# A nanobody against the helices and loops of HD-8

The surface this nanobody covered on homeobox protein HD-8, from Nosematidae, was a small hydrophobic patch among helices and loops, bordered by polar and charged side chains. None of these binders was made or assayed, so all structures and binding effects are predictions.

Target sequence: MDEKEYDTVIGLLKLKSMNKSQTPHVKSKKTLKQKRILERVFQITSYPSSITQQDISIILNIPQRSVQIWFQNARHKLKNRTNKDELLDDNNEIPPSVLFKLVNDNKI

Starting nanobody: QVQLQESGGGLVQAGGSLRVSCAASGRTSSISTMAWFRQAPGKEREFLAAMNEYGFTRYGDSVRGRFTISRDYAKNSVDLQLDGLRPEDTAVYYCAASETLYPSALPEDYDYWGQGTQVTVSS

Structure prediction before any mutation:
Amino acid sequence: MDEKEYDTVIGLLKLKSMNKSQTPHVKSKKTLKQKRILERVFQITSYPSSITQQDISIILNIPQRSVQIWFQNARHKLKNRTNKDELLDDNNEIPPSVLFKLVNDNKI
Amino acid sequence: QVQLQESGGGLVQAGGSLRVSCAASGRTSSISTMAWFRQAPGKEREFLAAMNEYGFTRYGDSVRGRFTISRDYAKNSVDLQLDGLRPEDTAVYYCAASETLYPSALPEDYDYWGQGTQVTVSS
């Protein structure tokens, strides 16, 4: 699937989610898989763009506010540890094709 | 087991360019990130560049703008293009690989290492 096809899939998912506002998200903890995917995104960038956060929200089926808070908390936790790892402020816009590959990667 | 083999080192005059290459063999499906370090005599191993399996890169501050990392995922290889070389770039250049996406600048975060290739820059 090429980049334009991934962009189209994301757009359709966004339209579908706007039409299904009647089903509330489960308010429990994120699944282990969702958490691992977010951690893998954090290894690429500590500061995903708002567009990337929206794409993550759609792909993982969690509220965008919860994605935002997750990254805020992850950055805070890293600052409070020893300085072995650094916050990554590059690669802020991750293509949808990469996000889908992260979700479907058998290494998780 | 992953084995890394560097090539492309040699002698070059200051201001010149050189391309070092690293080929991975063995269980290469476990590799997520490949990186280049260097070590001059009497100095600590220095991070130069890394690229993960999705193409995201990180560069060390001292080499940003002069060195360029690239990967050939089909050949399981990573190259480092060294431009604008100076005598202080003289070192053994090491290829490294890890199983994580994080492009660490710390040598201890890499699981596999090559033997190194000597780059010597004459004045």
């Amino acid at each position: 699937m090429d980049e334009k096809e991934y962009d189209t899939v994301i757009g359709l998912l966004k339209l579908k989610s706007m039409n299904k506002s009647q089903t509330p998200h489960v308010k429990s903890k994120k699944t282990l898989k969702q958490k691992r995917i977010l951690e893998r995104v954090f290894q690429i960038t500590s500061y995903p763009s708002s567009i990337t956060q929206q794409d993550i929200s759609i792909i993982l089926n969690i509220p965008q506010r919860s994605v935002q808070i997750w990254f805020q908390n992850a950055r805070h936790k890293l600052k409070n540890r020893t300085n072995k790892d650094e916050l990554l402020d590059d690669n802020n816009e991750i293509p949808p094709s990469v996000l889908f590959k992260l979700v479907n990667d058998n290494k998780i | 087991q992953v084995q890394l083999q560097e090539s492309g080192g040699g002698l070059v005059q200051a201001g010149g360019s050189l391309r070092v290459s690293c080929a991975a063999s063995g269980r290469t499906s476990s590799i997520s990130t490949m990186a280049w370090f260097r070590q001059a005599p009497g100095k600590e191993r220095e991070f130069l560049a890394a690229m993960n399996e999705y193409g995201f890169t990180r560069y060390g501050d001292s080499v940003r703008g002069r060195f360029t990392i690239s990967r050939d995922y089909a050949k399981n290889s990573v190259d480092l293009q060294l431009d604008g070389l100076r005598p202080e770039d003289t070192a053994v250049y090491y290829c490294a690989a890890s199983e994580t996406l994080y492009p660490s600048a710390l040598p201890e975060d890499y699981d596999y290492w090559g033997q190194g290739t000597q780059v010597t820059v004459s004045s």

Numbering runs sequentially along each chain, with no antibody scheme. Residues belong to the binder unless marked as the target's, and "the template" means the best design at the time.

## The CDR3 edge and the hydrophobic patch

The D109W mutant, in CDR3, was predicted to perform worse against the target than the template. D109 had sat near the like charge of target D85, but tryptophan left no reliable pose. Its bulk may have cost more than removing the repulsion gained.

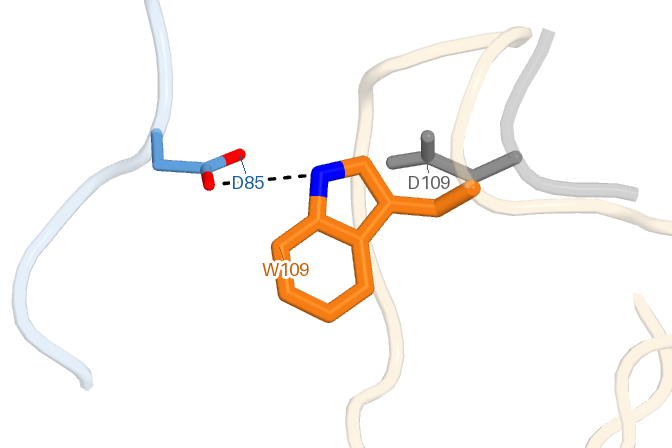
D109W beside target D85, with the old side chain gray, the new one orange and target residues blue. The close-ups each come from a single predicted structure, whose polar contacts are dashed; some don't hold up in repeat predictions, and the text doesn't count them.

For F56T, in CDR2, predicted affinity was far lower than the template's. F56 had rested against target I44, N91, I94 and V98, and the mutant could not be placed with confidence. Threonine, short, polar and branched near the backbone, probably covered this mostly greasy patch poorly.

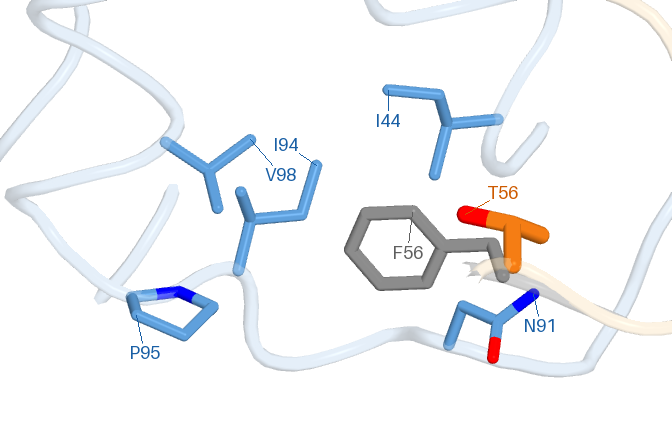
F56T laid onto the template's pose, with target I44, N91, I94, P95 and V98.

Once Y54N in CDR2 and L101I in CDR3 were introduced, the modelled interaction weakened sharply. Y54 had lain against target V98, K101 and L102 and hydrogen-bonded to target D105. L101 had touched target R40 and Q43, with a backbone hydrogen bond to the latter. No dependable pose emerged, and either mutation could have been responsible.

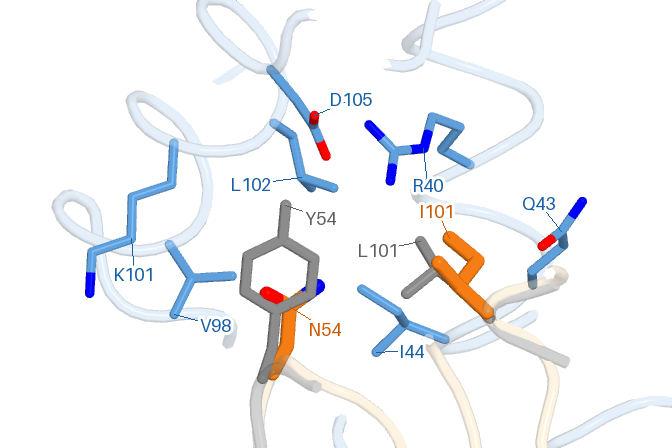
Y54N and L101I laid onto the template's pose, with target R40, Q43, I44, V98, K101, L102 and D105.

## Around the target's R40 and Q43

Under S32D, in CDR1, the computed interface became neither clearly stronger nor weaker. Serine had only grazed target K107, whereas aspartate formed salt bridges with target R40 and K107. Exposed ion pairs often barely repay the cost of shedding water, which may explain the tie. The template kept serine.

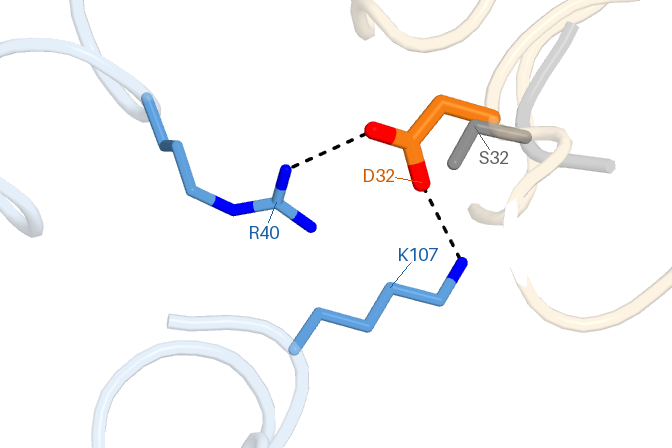
S32D with target R40 and K107.

The L101D mutant performed far worse than the template in the predictions. Leucine's contacts with target R40 and Q43 gave way to an uncertain pose. Although a nearby arginine might seem to invite an acid, this site apparently preferred nonpolar contact along those side chains.

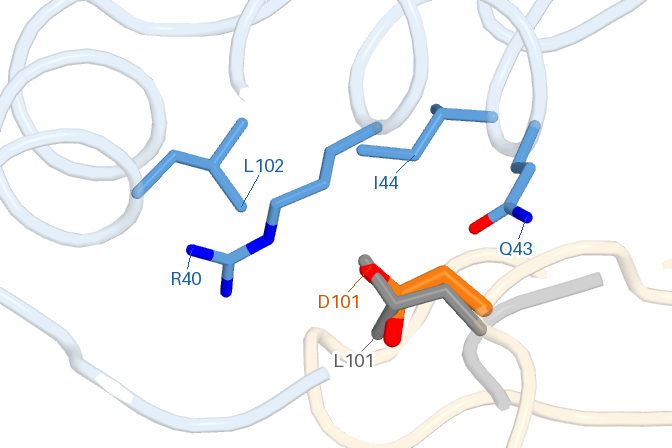
L101D with target R40, Q43, I44 and L102.

With L101R and Y102I together in CDR3, expected affinity was far lower. Besides the leucine's packing, this put at risk Y102's contacts with target Q43 and L88, its backbone hydrogen bond to target Q43 and its hydrogen bond to the backbone of target E86. The mutant had no trustworthy pose, and the two effects could not be separated.

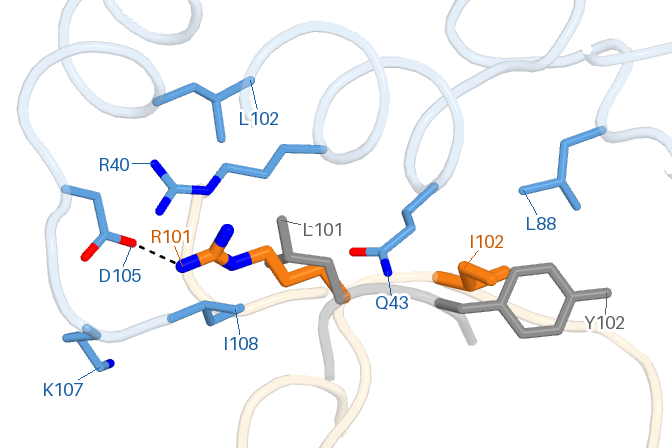
L101R and Y102I with target R40, Q43, L88, L102, D105, K107 and I108.

## The aromatic residues of CDR2 and CDR3

Once F56W was introduced, the predicted interaction weakened greatly. Phenylalanine had fitted against target I44, N91, I94 and V98, but tryptophan gave no settled arrangement. Aromatic character alone was evidently insufficient, and the larger ring system may not have fitted.

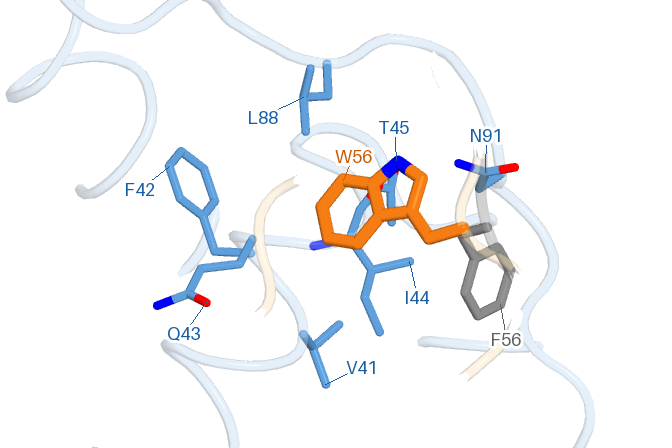
F56W laid onto the template's pose, with target V41 through T45, L88 and N91.

Under Y102V, the modelled interface became weaker, and the pose was uncertain. Valine has neither tyrosine's reach nor its hydroxyl, so it probably gave up packing against target Q43 and L88 along with the bond to target E86.

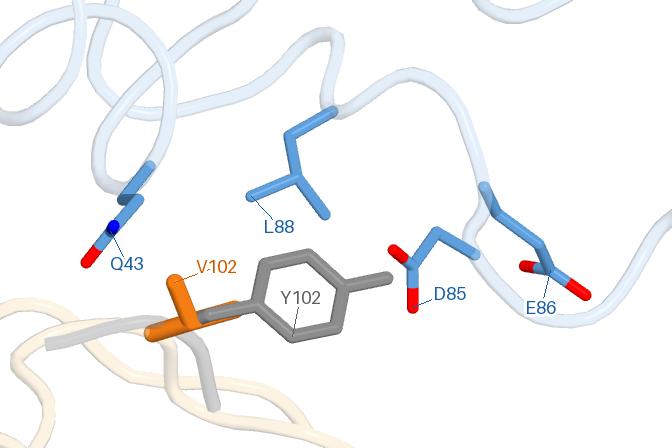
Y102V laid onto the template's pose, with target Q43, D85, E86 and L88.

## The rim at CDR1 and CDR3

The S29W mutant, in CDR1, was predicted to perform about on par with the template and was not kept. Both residues hydrogen-bonded to target K107 through the backbone, a contact that need not depend on the side chain.

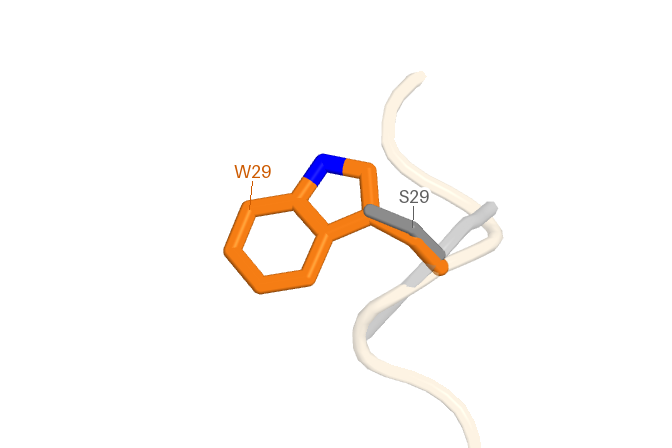
S29W, with no target residue close enough to draw.

For I31L, also in CDR1, computed affinity was similar, and the template stayed unchanged. Either isomer only brushed target K107. Elsewhere, R58 in CDR2 traded its salt bridge with target E86 for packing against target L88, with no evident net benefit.

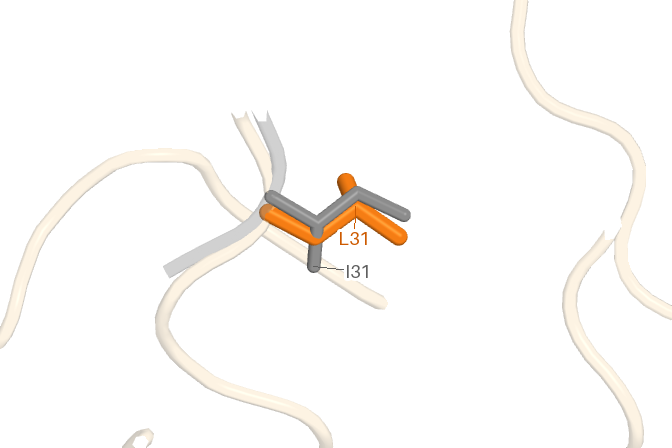
I31L, with no target residue within drawing distance.

Once L106F and E108R were introduced in CDR3, the predicted interaction strengthened, and this mutant became the template. L106 had leaned on target K84, whereas F106 only skimmed target K84 and D85. E108 had grazed target K84, and R108 made no lasting target contact. These contacts did not explain the gain, and neither mutation was tried alone.

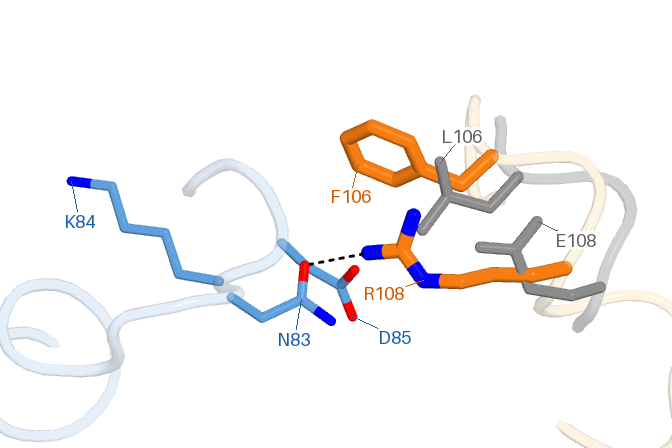
L106F and E108R with target N83, K84 and D85.

## The patch around the target's N91 and V98

Under F56S and F106Q, the computed interface became far weaker than the new template's, with no credible pose. F56 had been packed into the hydrophobic patch while F106 was peripheral. That, and the earlier F56T result, made serine the likelier cause, though the pair could not prove it.

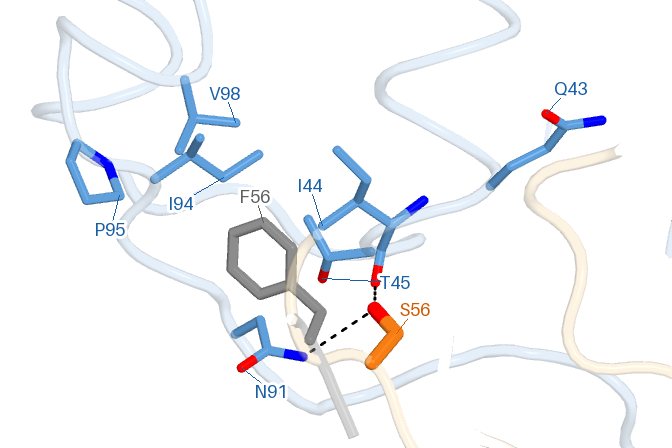
F56S with target Q43, I44, T45, N91, I94, P95 and V98.

The mutant carrying Y54R and L101F was predicted to perform far worse than the template. Y54 had spanned target V98, K101, L102 and D105, while L101 had lain against target R40, Q43 and I44. Arginine may have been repelled by target K101, or phenylalanine may have crowded its site, but the mutant's placement was too doubtful to tell.

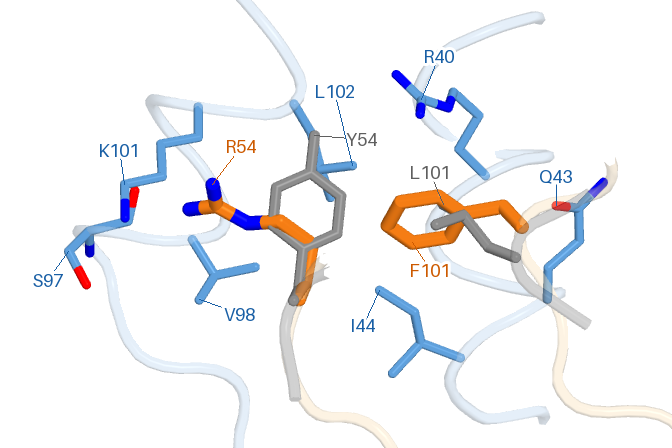
Y54R and L101F laid onto the template's pose, with target R40, Q43, I44, S97, V98, K101 and L102.

For F56I, expected affinity was far lower. No reliable pose replaced the ring's packing against target I44, N91, I94 and V98. Isoleucine is hydrophobic but, like threonine, branches at the beta carbon, which suggested that shape mattered here too.

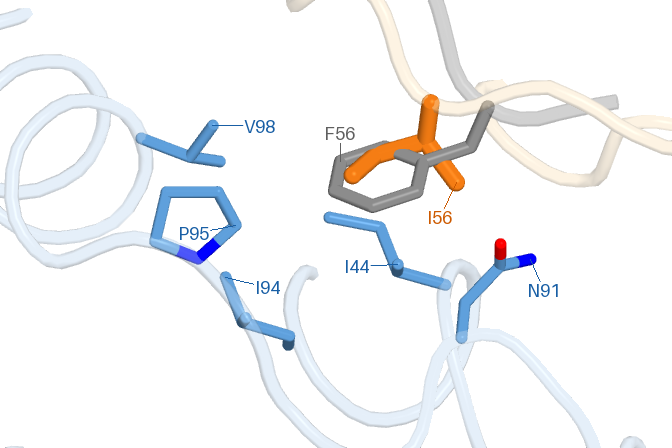
F56I with target I44, N91, I94, P95 and V98.

Once F56L was introduced, the modelled interaction strengthened, and the mutation was carried forward. Leucine kept contact with target I44, N91 and V98, let go of target I94, and the pose shifted. Target R40 gained a salt bridge from E53 in CDR2, plus a hydrogen bond and packing from Y54. In exchange, R58 lost its salt bridge to target E86, and target Q43 lost L101's backbone hydrogen bond and Y102's packing. Leucine branches at the gamma carbon, as phenylalanine does, so it may have fitted where isoleucine could not, while its smaller size let CDR2 settle toward target R40.

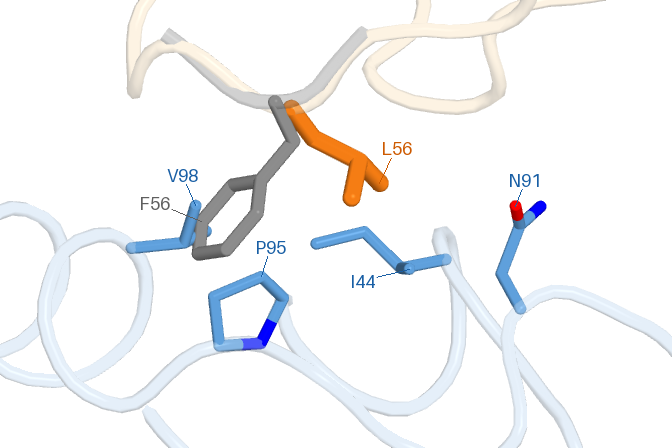
F56L, the old binder laid onto the new pose, with target I44, N91, P95 and V98.

Under P103V, in CDR3, the predicted interface became stronger, and valine joined the template. Proline had scarcely reached target N91, whereas V103 made a backbone hydrogen bond to it, although L56 lost contact with target I44. Replacing proline frees a backbone NH and relaxes the loop's geometry, so the benefit may have come more from the main chain than from valine's side chain.

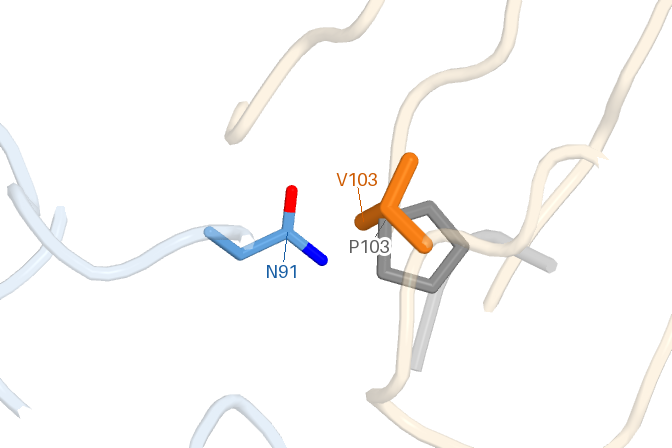
P103V with target N91.

The L56Q mutant was predicted to perform worse than the template and was dropped. Leucine had touched target N91 and V98, but glutamine retained only the latter, and Y54 stopped packing against target R40. With size roughly preserved, the polar amide was probably a poorer match for the patch.

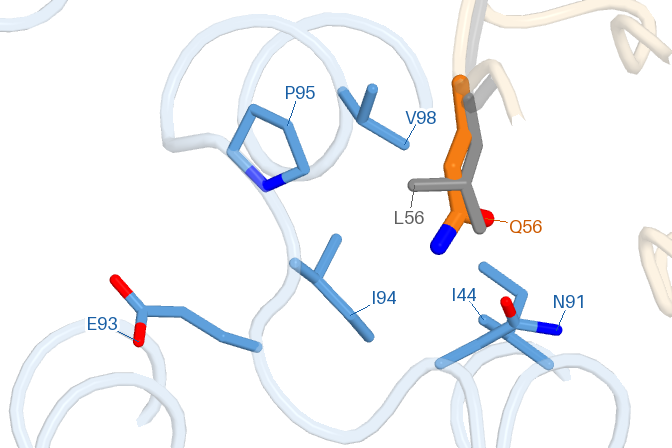
L56Q with target I44, N91, E93, I94, P95 and V98.

## The whole interface

The best design carried F56L, P103V, L106F and E108R. It was predicted to bind far better than the starting nanobody, and its interface was modelled with confidence.

Final nanobody: QVQLQESGGGLVQAGGSLRVSCAASGRTSSISTMAWFRQAPGKEREFLAAMNEYGLTRYGDSVRGRFTISRDYAKNSVDLQLDGLRPEDTAVYYCAASETLYVSAFPRDYDYWGQGTQVTVSS

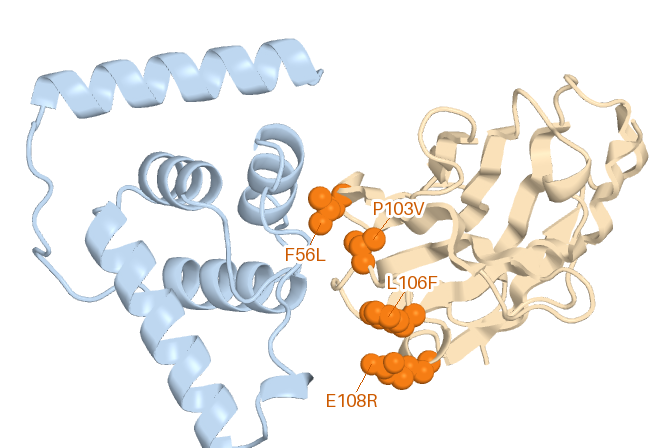
The final complex, with the target pale blue, the binder pale orange and side chains that differ from the start as orange spheres.

The predictions favored an interface carried by CDR2 and CDR3. Position 56 did best with a medium-sized hydrophobic side chain without beta branching, leucine ahead of phenylalanine, against target N91 and V98. Y54 supplied a ring against target R40, K101, L102 and D105, with hydrogen bonds to target R40 and D105, though it was never mutated alone. Around them, E53 paired with target R40 and K107 despite lying near target D105, and R58 paired with target D90. Neither of those binder charges was varied.

In CDR3, the predictions favored nonpolar leucine at 101 against target R40, Q43 and I44, tyrosine at 102 to reach target L88 and hydrogen-bond to target D90, and valine over proline at 103, where the backbone bonded to target N91. F106 and R108 were favored as a pair for unclear reasons, while the CDR1 mutations made little difference. The predictions argued against polar, beta-branched or oversized residues at 56, an acid at 101, shortening 102 to valine, and tryptophan at 109.